# Nanobody swaps against a Tetrahymena monooxygenase family protein

The nanobody covers a mostly helical surface of an antibiotic biosynthesis monooxygenase family protein from Tetrahymena thermophila, along with neighboring loop and strand residues. All structures and binding outcomes here come from computation, not experiment.

Target sequence: MADQKLRIVATIKVKPESRDQNLVNAFKALVEETKKEEGNISYILHNDVKDPNTFVFVEEWRSPADIEKHMKSPHFTGFVGKLKAHLVAAPQIVTIRPLL

Starting nanobody: DVQLVESGGGLVQPGGSLRLSCAASGDVGFIRATGWYRQAPGKQRELVATISIIGRLYYADSVKGRFTISRDNAKNTVYLQMNSLRPEDTAVYYCNAAMWYQADDDEGYWGQGTLVTVSS

Predicted starting complex, target first:
């Protein structure tokens, strides 16, 4: 079938005043719920080594349909709804596949 | 907030073509999916086509093979190329932007609509 595994790199920059343990706990909750999704292969949050206010998700999904199901899930939509006020800018999303 | 402005509607003969445009402005970075809906007189609004932020496409069965949705990210504009138009395609076409914080695709922002009339 044409549905293939996809990887996502999502970059999220938060306001300096929003970078605290409550924010980290919210990310942790999102990660825990996301890993329960059948279509999720991996979902790992990273911090930029030079900028503690920049977070990067590196994700792998079974199919594009599973990514869209994730984006409609309560744990995702609820998280984004609360996070939006704390962002410097909208998240950057890159959808990628291995080249080599 | 997101504002959507549709354009490209008009009167066309059966078998003809039209290209609709939906230009988005405002908080466009939080758009999860953009879609075209249509409403014919006396009927409920129906989904025609969507394009998600990851590029996945959906088409209603009634338009598959005739309509093509596409997106120009540099212009924040989504297009609906409508080919082989039929009288039953006559409707007001609405653009919708579904947001990342909304689960239902039709809860987002709506344009004012553009009329497409397919008639001899």
């Amino acid at each position: 079938m044409a549905d293939q595994k996809l990887r996502i790199v999502a970059t999220i920059k938060v306001k300096p005043e929003s970078r605290d343990q409550n924010l980290v706990n919210a990310f942790k909750a999102l990660v825990e719920e996301t890993k329960k999704e059948e279509g999720n292969i991996s979902y790992i949050l990273h911090n930029d080594v030079k900028d503690p206010n920049t977070f990067v998700f590196v994700e792998e999904w079974r199919s594009p349909a599973d990514i869209e199901k994730h984006m409609k899930s309560p744990h995702f939509t609820g998280f984004v709804g609360k996070l939006k006020a704390h962002l410097v800018a909208a998240p950057q999303i890159v959808t990628i596949r291995p080249l080599l | 907030d997101v504002q959507l402005v549709e354009s490209g509607g008009g009167l066309v003969q059966p078998g003809g073509s039209l290209r609709l445009s939906c230009a988005a402005s405002g908080d466009v970075g939080f758009i999860r999916a953009t879609g075209w809906y249509r409403q014919a007189p006396g009927k409920q609004r129906e989904l025609v086509a969507t394009i998600s932020i990851i590029g996945r496409l959906y088409y209603a069965d009634s338009v598959k093979g005739r309509f093509t949705i596409s997106r120009d990210n540099a212009k924040n504009t989504v297009y609906l190329q409508m080919n082989s138009l039929r009288p039953e395609d006559t409707a007001v076409y609405y653009c919708n932007a579904a947001m990342w914080y909304q689960a239902d695709d039709d809860e987002g922002y709506w344009g004012q609509g553009t009329l497409v009339t397919v008639s001899s």

Numbering runs sequentially along each chain, not by an antibody scheme. Every swap is in the binder, and each candidate is built on and compared with the current lead, initially the starting nanobody.

## p.Asp27Leu/p.Arg32Pro/p.Arg56Gly

Binder Asp27 forms a salt bridge with target Lys84, and binder Arg32 lies against target Met71 and Lys72. Binder Arg56 rests on target Pro64 and Ala65 and pairs with Glu68. The predicted effect of these swaps on binding is strongly negative, and no reliable pose emerges. Removing two salt bridges or adding a rigid proline could each be responsible.

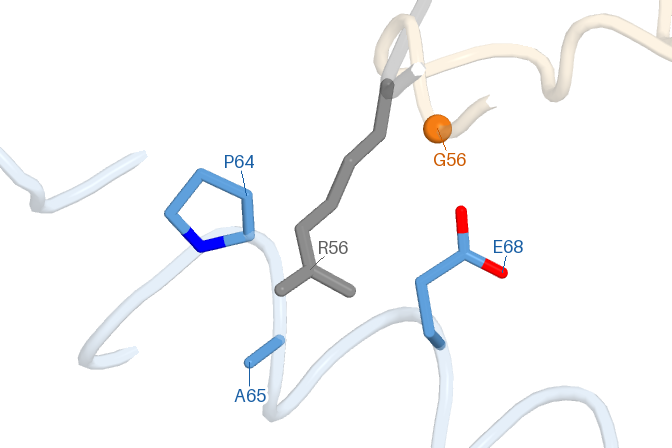
Close-up of p.Arg56Gly with target Pro64, Ala65 and Glu68, showing the old side chain in gray, the new in orange and the target in blue. Only one of the repeated predictions is pictured each time, with dashes for its possible hydrogen bonds; the text counts only contacts that most of the models share.

## p.Tyr101Arg

Tyr101, in the binder's CDR3, leans on target Lys84. Should this swap be made, recognition of the target is expected to deteriorate sharply. The candidate has no dependable placement, plausibly because arginine brings a positive charge toward the lysine.

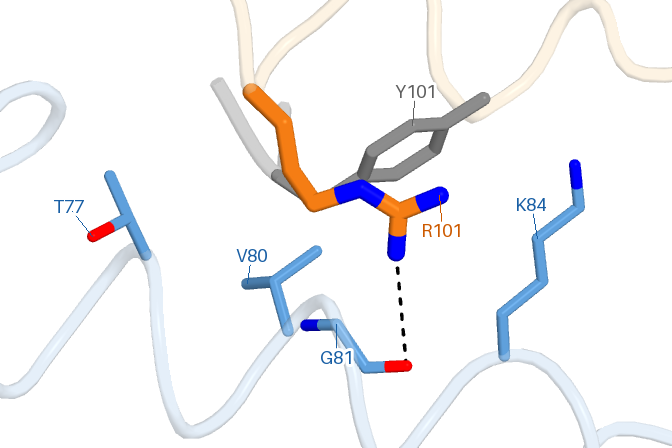
Close-up of p.Tyr101Arg with target Thr77, Val80, Gly81 and Lys84.

## p.Tyr58Lys/p.Ala103Gln

Binder Tyr58, in CDR2, has no lasting target contact, while Ala103, in CDR3, grazes target Lys72 and Thr77. With both swaps, the binder is predicted to bind more readily, and this becomes the current lead. Binder Gln103 reaches target Pro74 and Thr77, whereas Lys58 sits near the like charge of target Lys72. The glutamine's extra reach is the likelier benefit, though neither swap is tested alone.

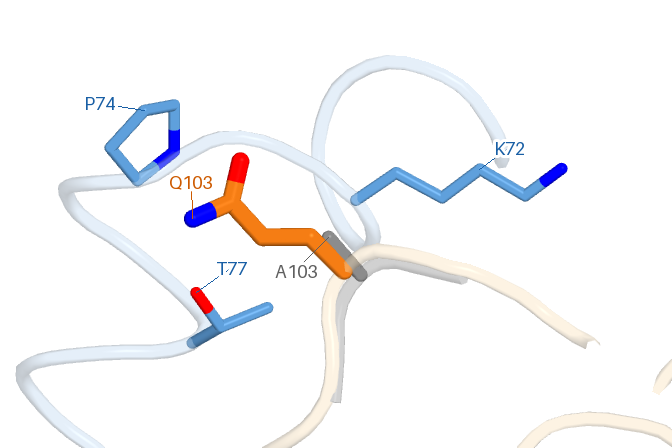
Close-up of p.Ala103Gln with target Lys72, Pro74 and Thr77.

## p.Ile54Val/p.Tyr101Phe

In the current lead, binder Ile54 covers target Pro64, Ile67, Glu68 and Thr95, and binder Tyr101 meets target Val80 and Lys84. Provided these swaps are present, the modelled grip stays about the same, so the lead is unchanged. Valine gives up only Thr95, and phenylalanine only Val80. Both preserve most of the original shape, which may explain the tolerance.

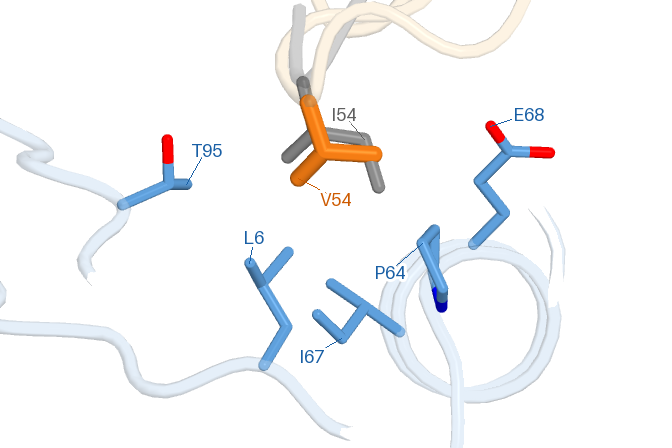
Close-up of p.Ile54Val with target Leu6, Pro64, Ile67, Glu68 and Thr95.

## p.Gly29Met/p.Arg32Trp/p.Gln103Tyr

In the binder's CDR1, Gly29 brushes target Ala90, and Arg32 touches target Met71 and Lys72. Binder Gln103 rests on target Pro74 and Thr77. The computed effect on binding is severely negative, leaving no trustworthy pose. All three replacements are bulkier, so crowding is possible, but no single swap can be blamed.

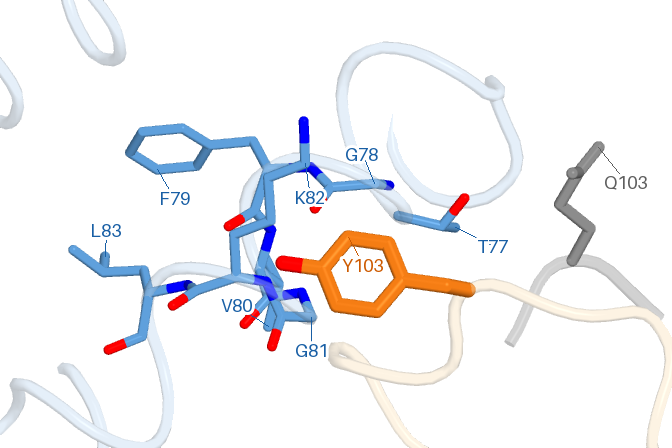
Close-up of p.Gln103Tyr, laid onto the earlier design's pose, with target Thr77 through Leu83.

## p.Ile54Leu/p.Arg56Asp/p.Asp105Arg

Binder Ile54 and Arg56 share the area around target Pro64, with the arginine bridging to target Glu68. Binder Asp105 pairs with target Lys72. Should these swaps be made, predicted recognition deteriorates badly, and the complex cannot be modelled confidently. Two charge reversals probably turn attractions into repulsions, obscuring any effect of the leucine.

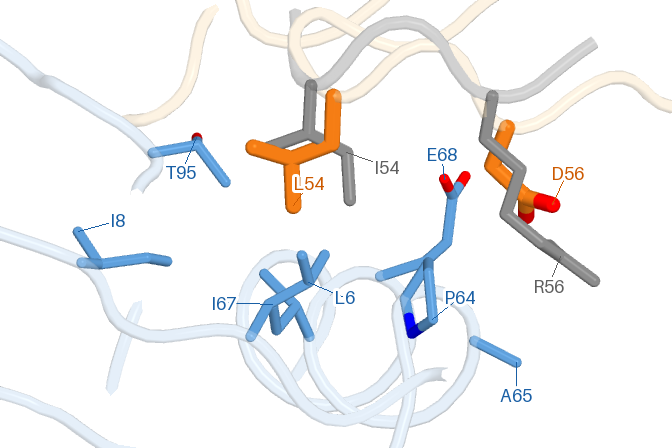
Close-up of p.Ile54Leu/p.Arg56Asp with target residues including Pro64, Ile67, Glu68 and Thr95.

## p.Gln102Tyr/p.Asp105Tyr

Binder Gln102 only skims target Thr77, while binder Asp105 makes its salt bridge with target Lys72. Carrying two new tyrosines, the binder is expected to bind less readily. Binder Tyr102 still only skims the threonine, and Tyr105 hardly meets the lysine. The candidate appears to surrender a charge pair without gaining useful packing.

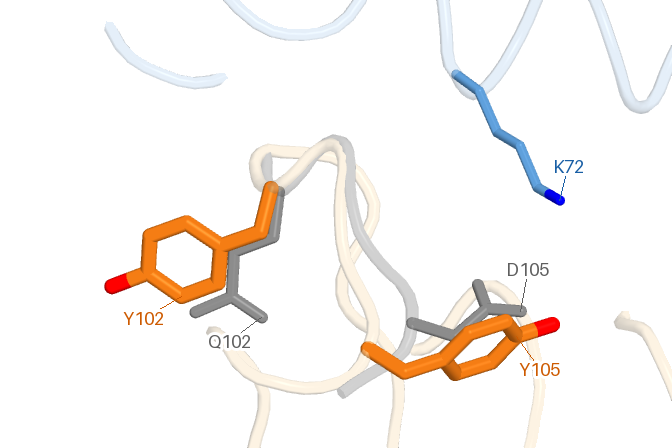
Close-up of p.Gln102Tyr/p.Asp105Tyr with target Lys72.

## p.Tyr101Ser

The ring of binder Tyr101 lies on target Val80 and Lys84. With serine present, the predicted hold remains much as it is, and the current lead stays. Serine makes only glancing contact with target Thr77, Val80 and Gly81. The ring therefore seems dispensable, suggesting that arginine's problem is its charge or length.

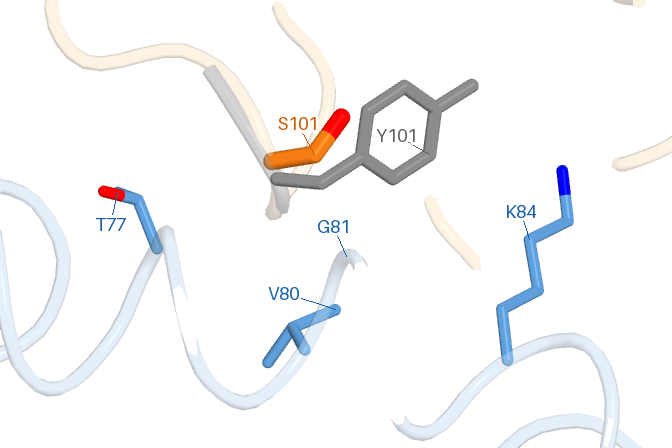
Close-up of p.Tyr101Ser with target Thr77, Val80, Gly81 and Lys84.

## p.Ile54Asn/p.Tyr101Gln

Binder Ile54 packs against target Pro64, Ile67, Glu68 and Thr95, and binder Tyr101 against target Val80 and Lys84. The modelled effect on binding is heavily negative, with no credible pose. Since position 101 tolerates polar serine, suspicion falls on placing a polar amide beside the target's proline and isoleucine. Glutamine could still contribute.

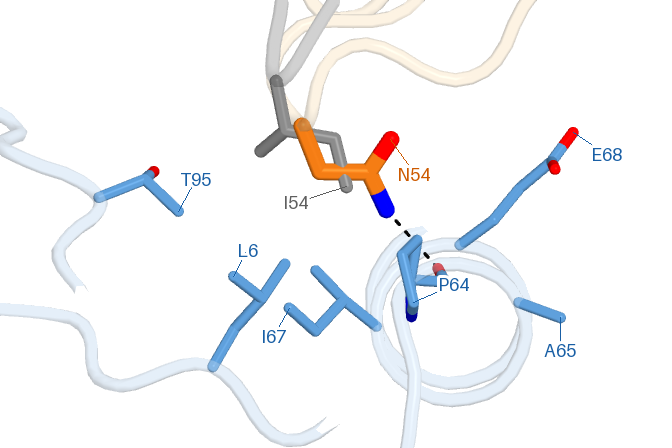
Close-up of p.Ile54Asn with target Leu6, Pro64, Ala65, Ile67, Glu68 and Thr95.

## p.Trp100Phe

Trp100, in the binder's CDR3, occupies a hydrophobic patch of target Met71, Phe76, Val80, Pro91 and Ile93. Should it become phenylalanine, recognition is predicted to improve, making this the current lead. The new ring retains every partner except Pro91. Binder Lys58 also loses its closeness to target Lys72 and now pairs with Glu68. A smaller ring may let the whole binder settle more comfortably.

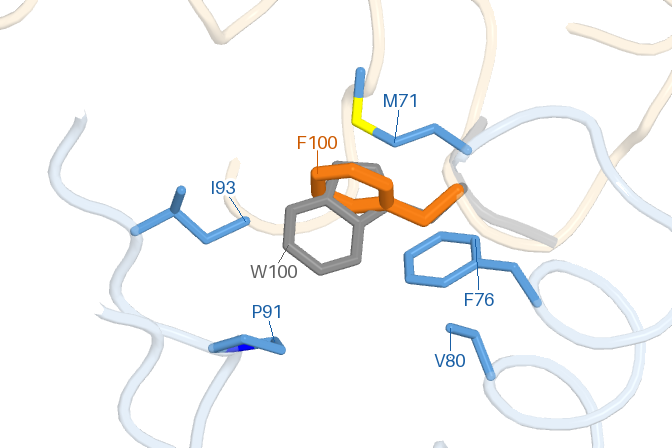
Close-up of p.Trp100Phe with target Met71, Phe76, Val80, Pro91 and Ile93.

## p.Asp27Asn/p.Arg56Lys/p.Tyr101Phe

Binder Asp27 and Arg56 form salt bridges with target Lys84 and Glu68 respectively, and binder Tyr101 touches target Val80 and Lys84. So altered, the binder is computed to bind less readily. Binder Phe101 keeps both partners, but Asn27 has no stable contact. Binder Lys56 keeps its packing without the salt bridge, and Lys58 also loses its bridge to target Glu68. The combined loss of charge pairs is the likely cost.

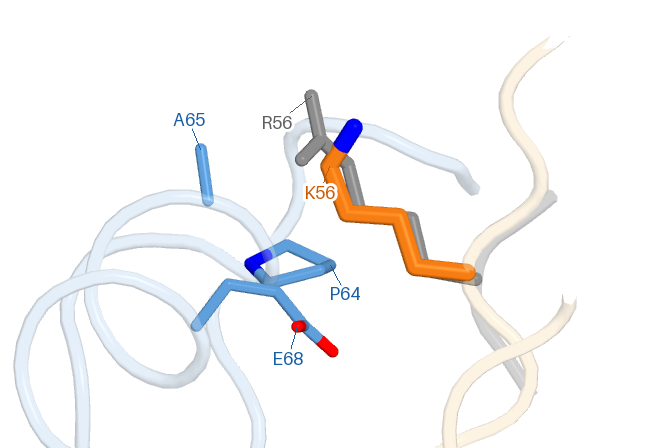
Close-up of p.Arg56Lys with target Pro64, Ala65 and Glu68.

## p.Phe30Leu/p.Tyr101Arg/p.Gln103Leu

Phe30, in the binder's CDR1, spans target Lys84, Leu87, Ala90 and Pro91. Binder Tyr101 meets target Val80 and Lys84, and binder Gln103 meets target Pro74 and Thr77. Provided all three swaps are present, the predicted hold loosens drastically and the pose becomes uncertain. Arginine at 101 has already caused such a drop alone, so this says little about either leucine.

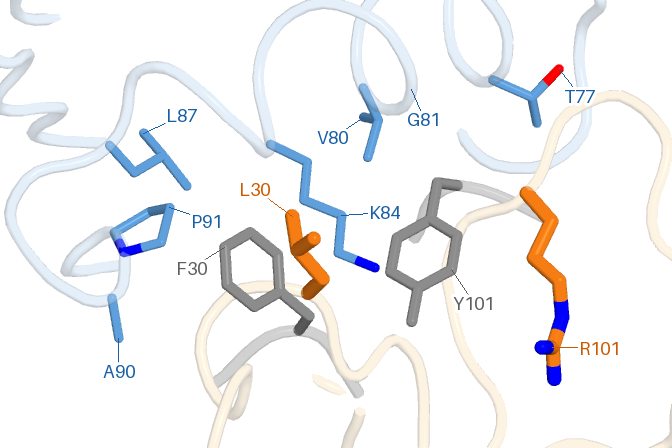
Close-up of p.Phe30Leu/p.Tyr101Arg with target residues including Val80, Lys84, Leu87 and Pro91.

## p.Phe30Ile

Binder Phe30 rests across target Lys84, Leu87, Ala90 and Pro91. The expected effect of isoleucine on binding is negative. It keeps only Lys84 and Pro91. Binder Asp27 loses its salt bridge to target Lys84, although binder Ile54 gains target Thr95. Branching next to the backbone may suit this loop position poorly.

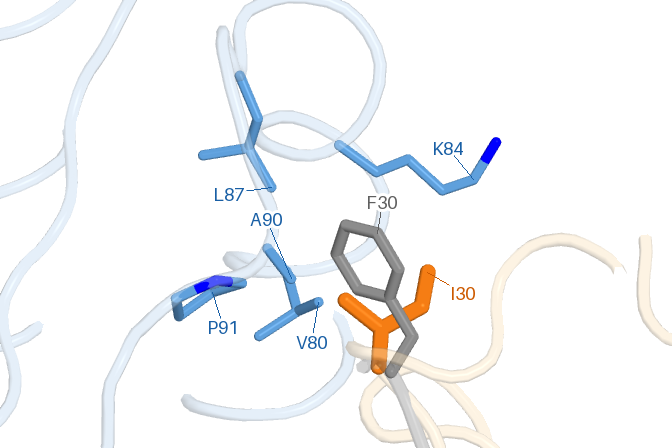
Close-up of p.Phe30Ile with target Val80, Lys84, Leu87, Ala90 and Pro91.

## p.Tyr101Arg alongside Phe100

Binder Tyr101 still contacts target Val80 and Lys84 in the current lead. Should arginine replace it here, modelled recognition deteriorates steeply. The arginine merely grazes target Thr77. Binder Arg56, Lys58 and Phe100 also lose target Pro64, Glu68 and Ile93 respectively. Repulsion from target Lys84 could be disturbing the whole pose.

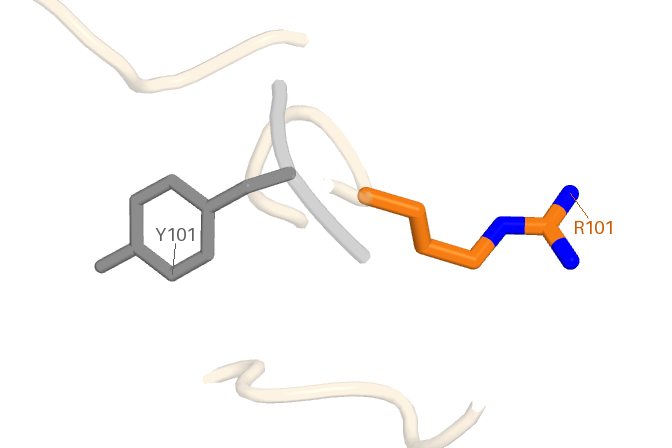
Close-up of p.Tyr101Arg, with the earlier binder laid onto the new pose and no target residues drawn.

## p.Phe30Tyr

Binder Phe30 contacts target Lys84, Leu87, Ala90 and Pro91. Given tyrosine, the binder is predicted to bind about as before, and the current lead stands. Tyrosine keeps those partners and adds target Val80. The hydroxyl apparently fits but offers little.

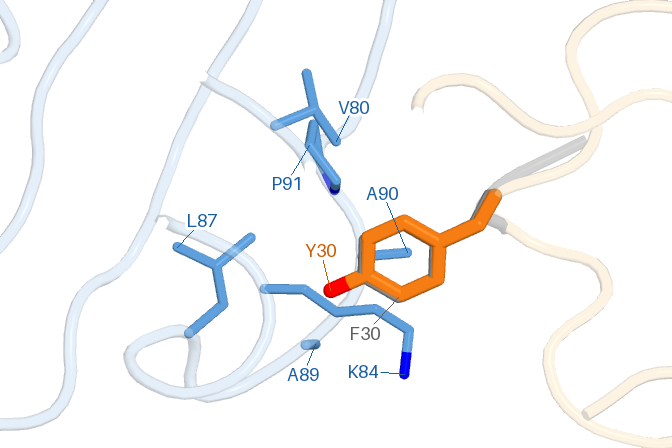
Close-up of p.Phe30Tyr with target Val80, Lys84, Leu87, Ala89, Ala90 and Pro91.

## p.Phe30Leu/p.Ser52Asn/p.Phe100Leu

Binder Phe30 covers the target's Lys84 to Pro91 region, and binder Ser52, in CDR2, hydrogen-bonds to target Glu68. Binder Phe100 sits on target Met71, Phe76, Val80 and Ile93. Provided these swaps are present, the computed hold tightens, and the candidate becomes the current lead.

Binder Asn52 preserves the hydrogen bond, while Leu30 retains only target Pro91, and Leu100 only target Phe76 and Val80. Binder Asp27, Ile54 and Arg56 lose target Lys84, Glu68 and Ala65 respectively. These sparser contacts do not explain the gain, and no single swap can take credit.

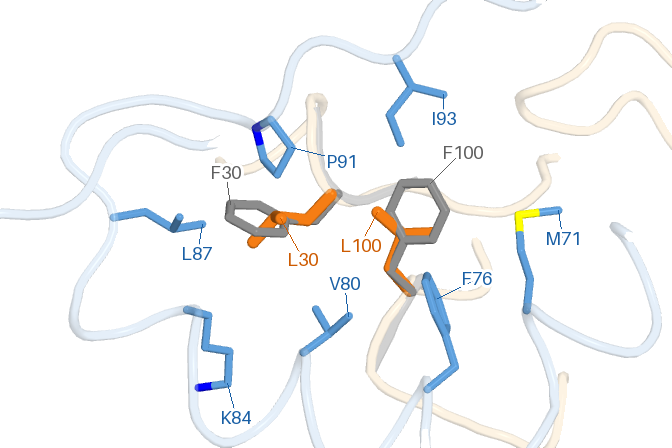
Close-up of p.Phe30Leu/p.Phe100Leu with target residues including Phe76, Val80, Leu87 and Pro91.

## p.Asn52Lys/p.Gln103Tyr

Binder Asn52 hydrogen-bonds to target Glu68. Binder Gln103 lies on target Pro74 and Thr77 and now hydrogen-bonds to the backbone of target Lys72. The predicted effect on binding is strongly negative. Lysine forms a salt bridge with Glu68, and binder Ile54 gains target Glu68 and Met71. Tyrosine keeps the packing but not the backbone bond. That loss, or crowding of positive side chains in CDR2, may outweigh the additions.

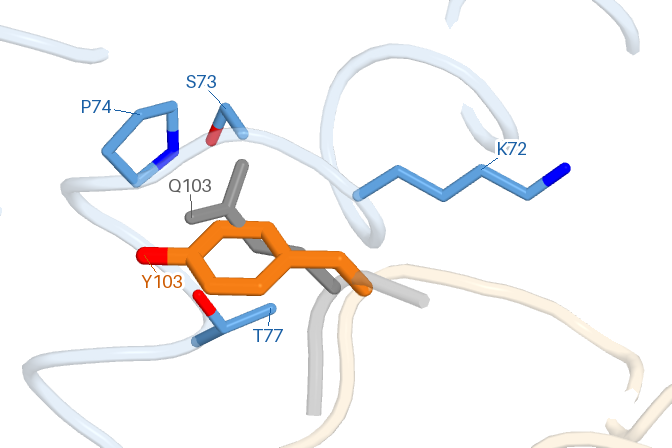
Close-up of p.Gln103Tyr with target Lys72, Ser73, Pro74 and Thr77.

## The resulting nanobody

The best design carries p.Phe30Leu/p.Ser52Asn/p.Tyr58Lys/p.Trp100Leu/p.Ala103Gln. Its interface is confidently modelled, and its predicted binding is far better than that of the start.

Final nanobody: DVQLVESGGGLVQPGGSLRLSCAASGDVGLIRATGWYRQAPGKQRELVATINIIGRLKYADSVKGRFTISRDNAKNTVYLQMNSLRPEDTAVYYCNAAMLYQQDDDEGYWGQGTLVTVSS

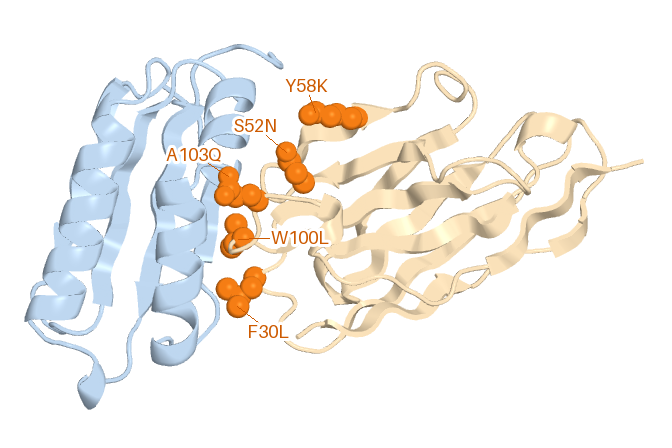
The whole final complex, with the target in pale blue, the binder in pale orange and side chains differing from the start as orange spheres.

## What this target wants

The predictions favor a medium-sized hydrophobic side chain at binder position 100, against target Phe76 and Val80. Phenylalanine outperforms tryptophan, and leucine works in combination. They also favor glutamine at binder position 103, which packs against target Pro74 and Thr77 and bonds to the Lys72 backbone.

In CDR2, the models favor a neutral hydrogen-bonding residue at 52 and arginine at 56, both engaging target Glu68. The arginine also pairs with target Asp3 in the final design. Binder position 54 suits isoleucine or valine against target Pro64 and Ile67, while the untested binder Ile53 joins Arg32 on target Met71. Binder position 30, beside target Pro91, accepts phenylalanine, tyrosine or, in combination, leucine. Binder position 101 tolerates a ring or a serine.

The predictions argue most directly against arginine at binder position 101 and isoleucine at 30. Combined swaps also caution against a polar residue at 54, lysine at 52, tyrosine at 103 and charge reversals facing target Glu68 or Lys72. Extra contacts alone are a poor guide to predicted binding on this surface.